The most distinctive feature of this site is a tryptophan exposed on one of the target's strands, with two neighboring aspartates in a nearby loop and a patch of aromatic residues beyond them. The target is an SRPBCC family protein from Bacillaceae, and the binder is a nanobody. The two chains are:

Target sequence: MATLIVTDEIIIHAPLSKVWDVLIKSKYIREWDDLPDDFPEEVLDVGSEIIWDFPDGSFSKNTVVKAEEGKEMQIALYVSNWEVTPKLGEIIYSFEILMHGDGTRLRLRHGDFSLLSNGEDYQEASAKFSAIAKRKIKQLAENR

Starting nanobody: EVQLVESGGGLVQAGGSLRLSCVASGIDYNLRSMAWYRQPPGNERDWVATIRANKLTFADSVKGRFTVSRDNAKNTLYLQMNSLEPEDTATYYCWDQRIHIWGQGTLVTVSS

Numbering runs sequentially along each chain. The tryptophan is Trp52 and the aspartates are Asp33 and Asp34. The aromatic patch includes Tyr93, Phe113 and Phe129, with Ala125 and Ser126 on a helix beside it. The starting nanobody reaches this surface mostly through CDR2, helped by CDR1 and some framework residues. Position 54 needs care, because both chains are discussed there: the target has a Phe54, and the binder starts with Asn54. All structures and binding effects described here are computed estimates, and only experiments could confirm them.

## N54F/T57V

Both substitutions sit in CDR2 of the starting nanobody. Basically, N54F/T57V is predicted to push binding upward, and by a large margin. Asn54 already rests against the target's Tyr93, Ser126 and Phe129; Phe54 keeps all three and adds Phe113 and Ala125. Val57 holds the same two neighbors as Thr57, the target's Phe54 and Val79. A likely reason is that an aromatic ring suits this greasy, aromatic patch better than a polar amide does, though the pair does not separate the two effects. This variant becomes the template.

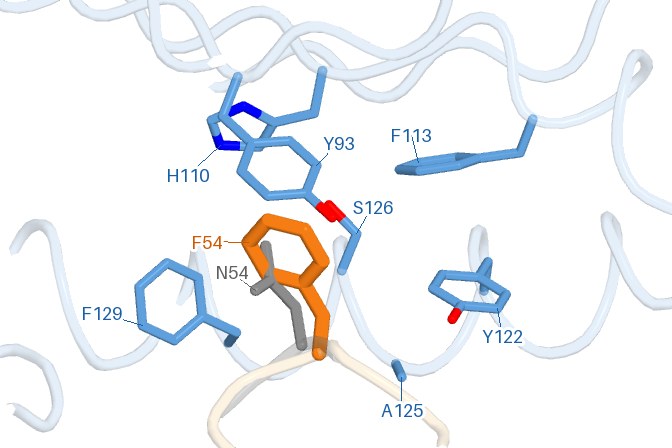
Close-up of N54F, with the old side chain gray, the new one orange and target residues including Tyr93, Phe113 and Phe129 blue. Throughout, dashed lines are the polar contacts of just the one model drawn; a bond that most other predictions lack is treated as absent in the text.

## I51N/Q97M

I51N is in CDR2 and Q97M in CDR3. What is modeled in this case is I51N/Q97M, and it appears to impair binding to the target. Ile51 has only marginal contact with the target's Ala125, and Asn51 has no more. Met97 gains a fuller contact with Trp52 than Gln97 has, and the binder's Arg98 picks up a salt bridge with Asp34. These contacts do not explain the loss, since they improve on paper. The template is unchanged.

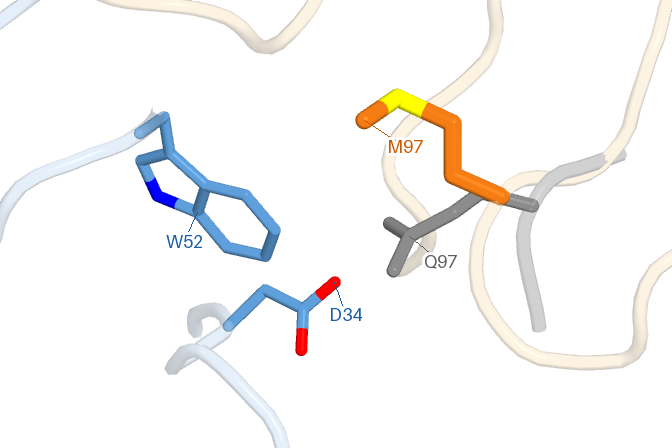
Close-up of Q97M beside the target's Asp34 and Trp52.

## L56I/R98D

Here a CDR2 leucine becomes isoleucine and a CDR3 arginine becomes aspartate. According to the prediction, L56I/R98D makes the binder worse at holding the target. Ile56 retains everything Leu56 has: contact with Asp121 and Tyr122, and a hydrogen bond from its backbone to Tyr122. Arg98 only grazes the target's Arg30, and Asp98 has no steady contact. Nearby, the binder's Thr67 loses its hydrogen bond to Asp121. One plausible cost is the negative charge brought toward a surface that already carries Asp33 and Asp34. The N54F/T57V design remains the template.

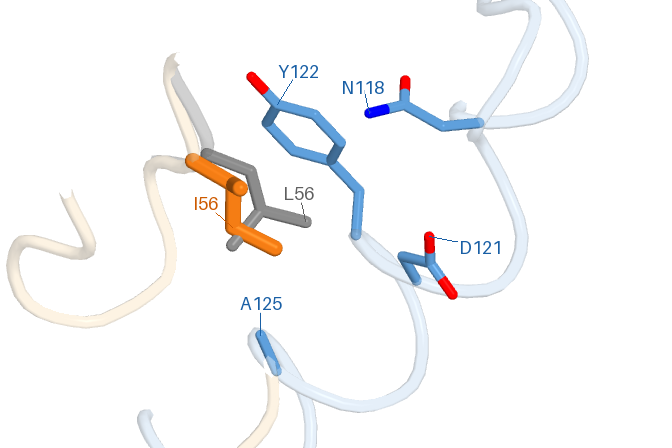
Close-up of L56I with the target's Asn118, Asp121, Tyr122 and Ala125.

## R52M/L56T

Both substitutions fall in CDR2. Variant R52M/L56T behaves as a compromised binder in the prediction. Arg52 forms a salt bridge with Asp34 and lies against Trp52; Met52 gives up the salt bridge, keeps the tryptophan and adds the target's Phe54. Thr56 retains only a slight touch on Tyr122, losing Asp121 and the backbone hydrogen bond. The smaller, more polar threonine probably fills its place less well than leucine, but the two changes are not isolated from each other. The template stands.

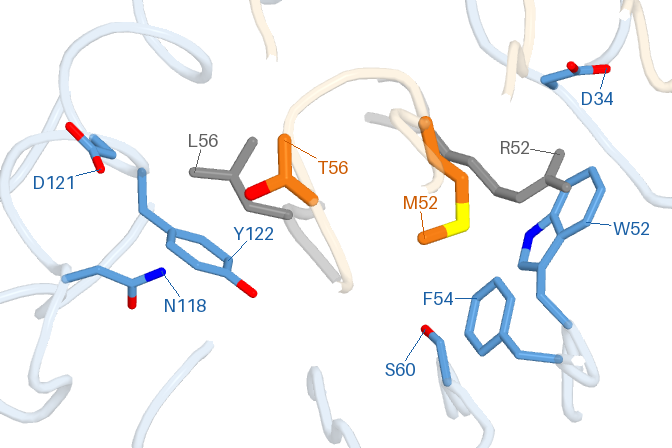
Close-up of R52M and L56T with target residues including Asp34, Trp52, Asp121 and Tyr122.

## T50I/F54L

This variant alters two CDR2 positions, one of them the phenylalanine introduced earlier. With T50I/F54L in place, predicted binding falls, and falls steeply. In the template, Thr50 sits against the target's Phe54, while the binder's Phe54 reaches Tyr93, Phe113, Ala125, Ser126 and Phe129. The model does not settle on a reliable arrangement for the new complex, so there are no new contacts to interpret, and the drop cannot be assigned to either substitution. The template is kept.

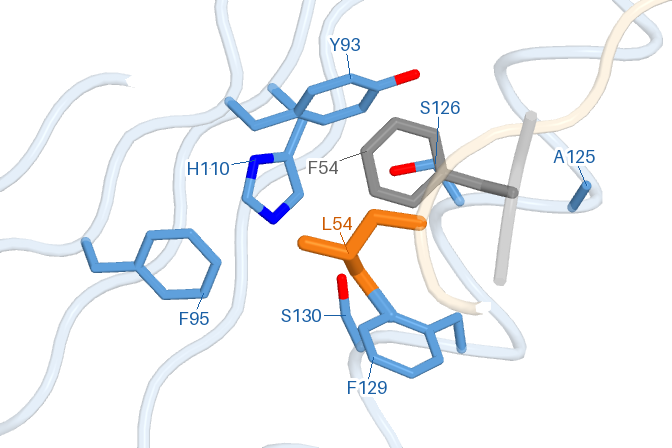
Close-up of F54L with target residues including Tyr93, Ala125, Ser126 and Phe129.

## F58W

Phe58 lies near the end of CDR2. Basically, F58W is predicted to push binding downward. The backbone hydrogen bond from position 58 to the target's Asn81 survives, and Trp58 adds contact with Asn118. Around it, however, the binder's Lys55 loses Leu77 and Thr67 loses its hydrogen bond to Asp121. The larger tryptophan may disturb these neighbors, and its own new contact does not seem to compensate. Phe58 stays in the template.

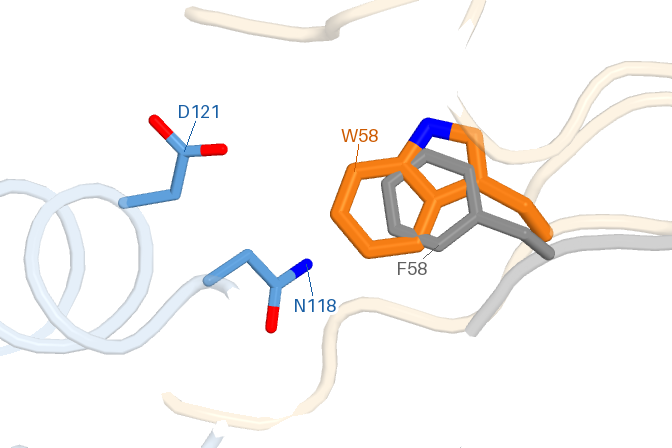
Close-up of F58W with the target's Asn118 and Asp121.

## F54L

This variant tests the leucine at position 54 of CDR2 on its own. What is modeled in this case is F54L, and it appears to impair binding to the target. Leu54 still meets Tyr93, Ser126 and Phe129 but no longer reaches Phe113 or Ala125. A leucine is greasy yet smaller than phenylalanine and lacks its ring, which probably leaves the aromatic patch less well covered. The loss is plain but smaller than that of T50I/F54L, which suggests that T50I adds a cost of its own. Phe54 is retained in the template.

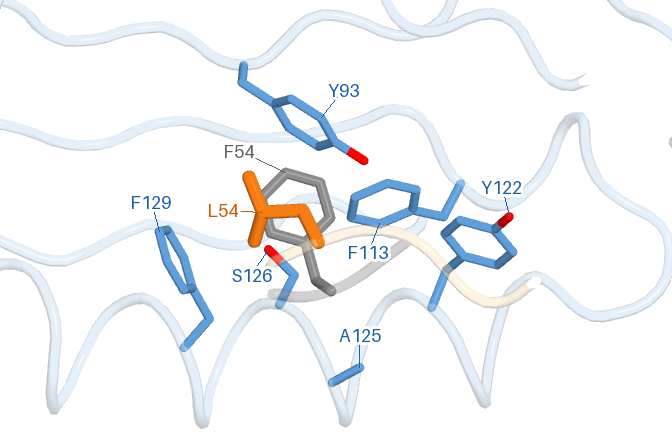
Close-up of F54L with target residues including Tyr93, Phe113, Ala125 and Phe129.

## R52V

Arg52, in CDR2, is replaced alone. According to the prediction, R52V makes the binder better at holding the target. Arg52 has both a salt bridge with Asp34 and contact with Trp52; Val52 keeps only the tryptophan. Nearby, Lys55 exchanges Asn62 for Ser60. The inference is that a compact, uncharged side chain against Trp52 is worth more here than the salt bridge. That is compatible with R52M/L56T, where the loss may stem from position 56. R52V joins N54F/T57V in the new template.

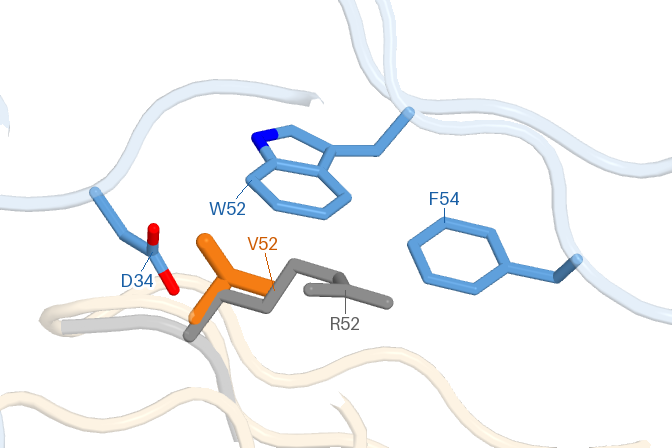
Close-up of R52V with the target's Asp34, Trp52 and Phe54.

## D28Y/Q97I

D28Y is in CDR1 and Q97I in CDR3. Variant D28Y/Q97I is predicted to behave as a badly compromised binder. Asp28 makes a salt bridge with the target's Lys136, and Tyr28 has no steady contact to replace it. Ile97 touches Trp52 as lightly as Gln97 does. The rest of CDR1 changes too: Leu31 loses Trp32 and Phe129, while the binder's Arg32 gains a salt bridge with Asp34 and hydrogen bonds to the backbone of Arg30 and Asp33. Losing the charge pairing with Lys136 may contribute, but the paired edits leave this open. The template holds.

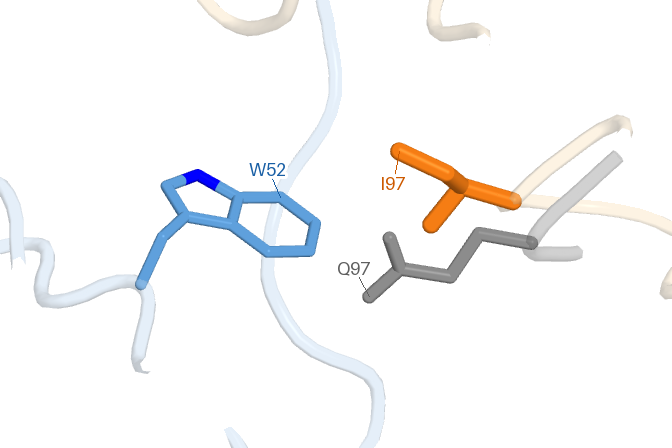
Close-up of Q97I beside the target's Trp52.

## A53P/L56S

Two CDR2 residues change, flanking the stretch that holds Phe54. With A53P/L56S in place, predicted binding falls by a large margin. Ala53 rests on Phe129, and Pro53 adds Asp33 and Asp34. Ser56 keeps only a faint contact with Tyr122, without Asp121 or the backbone hydrogen bond of Leu56. The binder's Phe54 also leaves Phe113, Ala125 and Ser126. The loss of greasy contact at 54 and 56 is a reasonable explanation, though either substitution could be behind it. The template does not change.

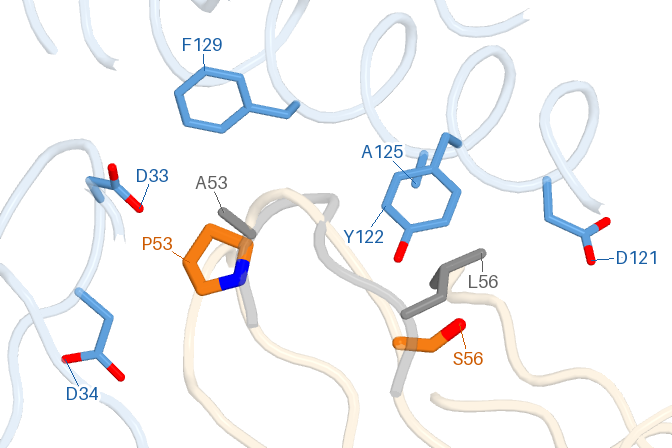
Close-up of A53P and L56S with target residues including Asp33, Asp34, Tyr122 and Phe129.

## T50L

Thr50 of CDR2 is now changed alone. Basically, T50L is predicted to push binding sharply downward. Leu50 still sits against the target's Phe54, just as Thr50 does, and the binder's Lys63 even gains contact with Glu83. The listed contacts therefore do not explain the size of the loss. A bulkier side chain may simply fit poorly here, which would also agree with the T50I/F54L result. Thr50 remains in the template.

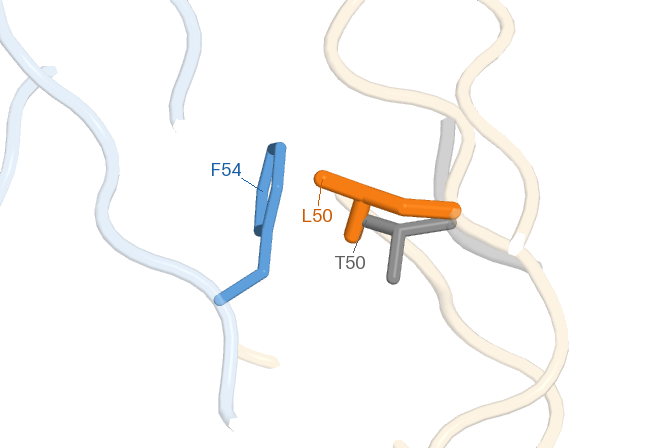
Close-up of T50L beside the target's Phe54.

## R98G

This substitution removes the side chain of Arg98 in CDR3. What is modeled in this case is R98G, and it appears to leave binding to the target essentially unaffected. In the current template Arg98 forms a salt bridge with Asp34; Gly98 has no steady contact, and Lys55 loses Ser60. The salt bridge is apparently worth little, perhaps because charged groups give up favorable contact with water to pair. With no gain to carry forward, Arg98 stays.

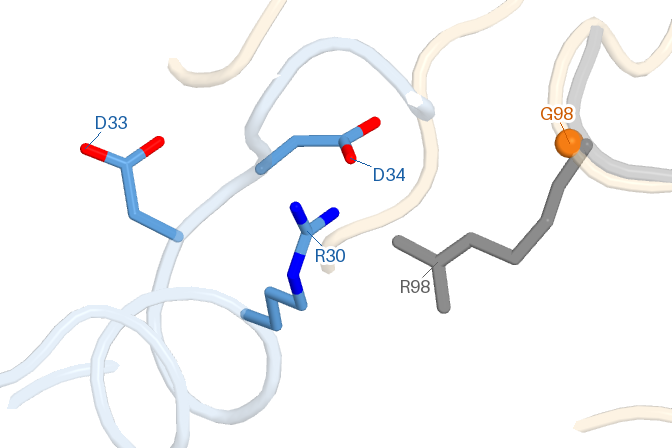
Close-up of R98G with the target's Arg30, Asp33 and Asp34.

## L31Y/L56W

L31Y is in CDR1 and L56W in CDR2, and both bring in larger aromatic side chains. According to the prediction, L31Y/L56W makes the binder much worse at holding the target. Tyr31 keeps Phe129 and Ile132 and hydrogen bonds to the backbone of Phe129, but loses Trp32 and Ala133. Trp56 keeps Asp121 and Tyr122 and adds Ala125, yet the backbone hydrogen bond to Tyr122 disappears. The added bulk probably disturbs the fit, though which residue costs more is unresolved. Both leucines stay in the template.

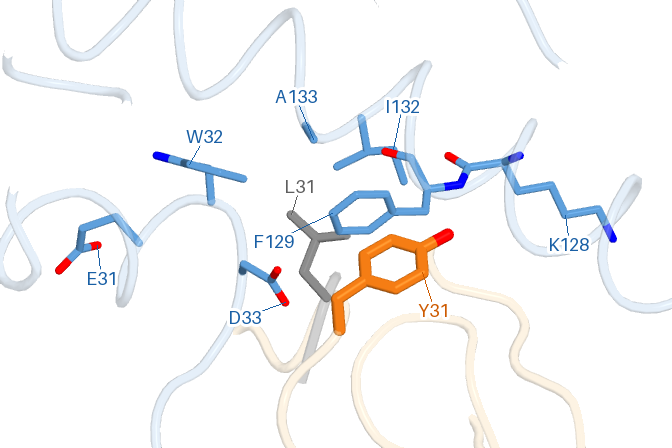
Close-up of L31Y with target residues including Trp32, Phe129, Ile132 and Ala133.

## L31S/S33K

Both substitutions are in CDR1. Variant L31S/S33K behaves as an improved binder in the prediction. Ser31 trades the broad greasy contact of Leu31 for a hydrogen bond to the backbone of Trp32, while touching Asp33 and Phe129. Lys33 keeps the backbone hydrogen bond to Asp34, loses the separate one that Ser33 makes to that residue, and gains contact with Trp52 and the target's Phe54. A positive charge plausibly suits the neighborhood of Asp33 and Asp34. Both substitutions enter the template together, their shares unknown.

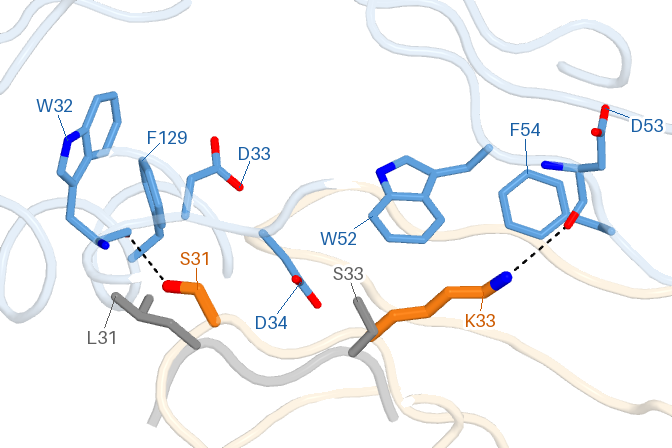
Close-up of L31S and S33K with target residues including Trp32, Asp34, Trp52 and Phe54.

## S31L/R32K

This CDR1 variant restores leucine at position 31 and swaps one basic residue for another at 32. With S31L/R32K in place, predicted binding stays about level. Leu31 recovers contact with Trp32, Phe129 and Ile132 but gives up the hydrogen bond of Ser31. Lys32 hydrogen bonds to the backbone of Arg30, where Arg32 only brushes Asp34. Serine and leucine may be nearly interchangeable at 31, hinting that S33K matters more to the previous gain, unless R32K masks a cost. The template keeps Ser31 and Arg32.

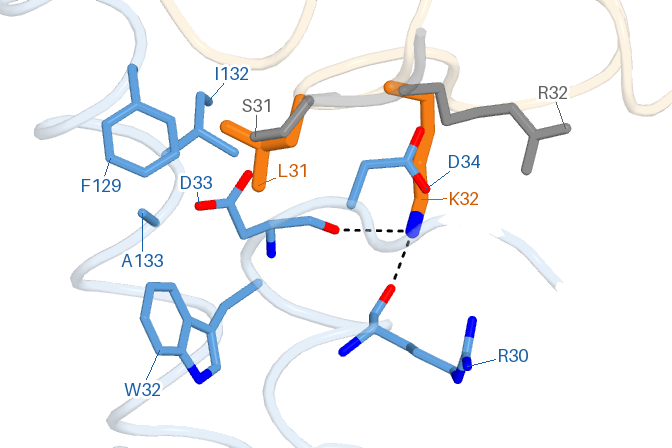
Close-up of S31L and R32K with target residues including Arg30, Trp32, Asp34 and Phe129.

## A59I/R98L

A59I lies at the end of CDR2 and R98L in CDR3. Basically, A59I/R98L is predicted to push binding downward. Ile59 meets the target's Asp56 no more than Ala59 does, which is hardly at all. Leu98 loses the salt bridge with Asp34 and finds no steady contact. Since R98G is nearly neutral in an earlier template, the missing salt bridge alone is a weak explanation; the bulk of Ile59 or the exposed greasy Leu98 may be at fault. The template is unaltered.

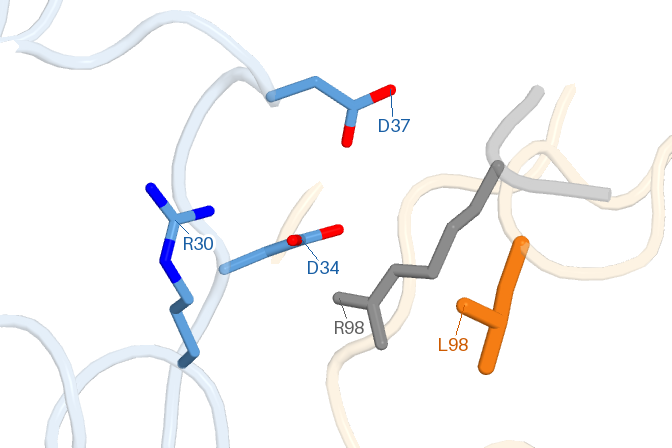
Close-up of R98L with the target's Arg30, Asp34 and Asp37.

## Y29D/S31L

Both substitutions are in CDR1. What is modeled in this case is Y29D/S31L, and it appears to impair binding to the target. Tyr29 has no steady contact, whereas Asp29 forms a salt bridge with Lys136. Leu31 again meets Trp32, Phe129 and Ile132, and Lys33 loses the target's Phe54. Because S31L is tolerated alongside R32K, Y29D is the likelier source of the loss, but the contacts do not show why. The template remains the one set by L31S/S33K.

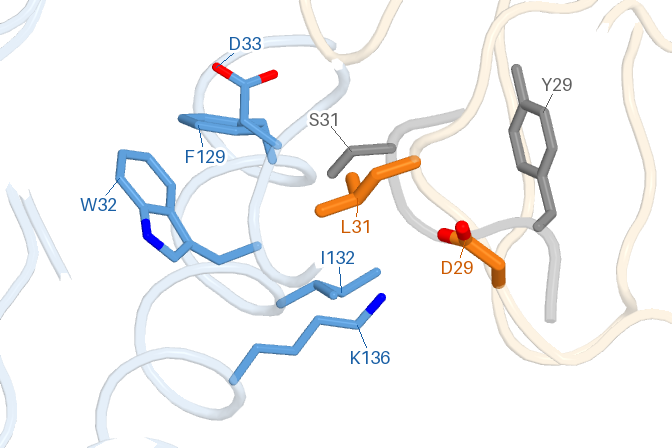
Close-up of Y29D and S31L with the target's Trp32, Asp33, Phe129, Ile132 and Lys136.

## The resulting design

The best design overall carries L31S, S33K, R52V, N54F and T57V, and is predicted to bind far better than the starting nanobody.

Final nanobody: EVQLVESGGGLVQAGGSLRLSCVASGIDYNSRKMAWYRQPPGNERDWVATIVAFKLVFADSVKGRFTVSRDNAKNTLYLQMNSLEPEDTATYYCWDQRIHIWGQGTLVTVSS

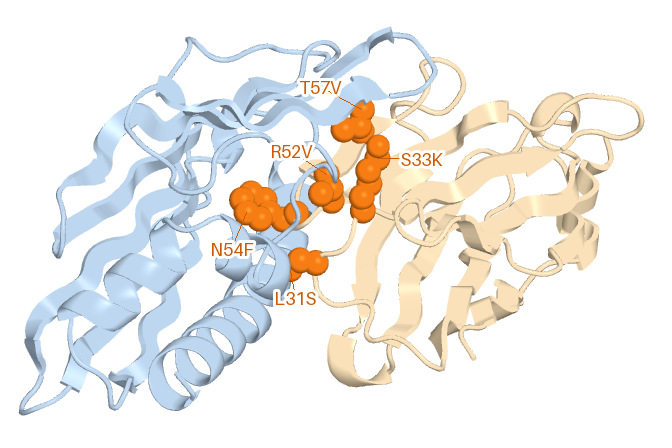
The whole final complex, with the target pale blue, the binder pale orange and the side chains that differ from the start shown as orange spheres.

## What this target wants from a binder

The predictions favor a CDR2 that carries most of the interface. Position 54 calls for a large aromatic side chain against Tyr93, Phe113, Ala125, Ser126 and Phe129; leucine there is predicted to be weaker. Position 52 favors a small greasy residue on Trp52 over a charged one. Position 50 favors threonine, with bulkier aliphatics best avoided. Leucine is the safest choice at 56, where isoleucine, threonine, serine and tryptophan all appear in losing variants, though always with a partner. Phenylalanine is preferred to tryptophan at 58, and valine at 57 is acceptable but never tested alone.

In CDR1, lysine at 33 looks well suited to the acidic loop and Trp52, while 31 seems to accept serine or leucine. Keeping Asp28 near Lys136 is prudent, although its value is not isolated. In CDR3, Arg98 appears dispensable, but neither aspartate nor leucine has done well there in combination. Overall, the predictions favor filling the aromatic patch and keeping the backbone hydrogen bonds to Asp34, Asn81 and Tyr122, and they caution against counting on a new salt bridge or one extra contact to improve binding.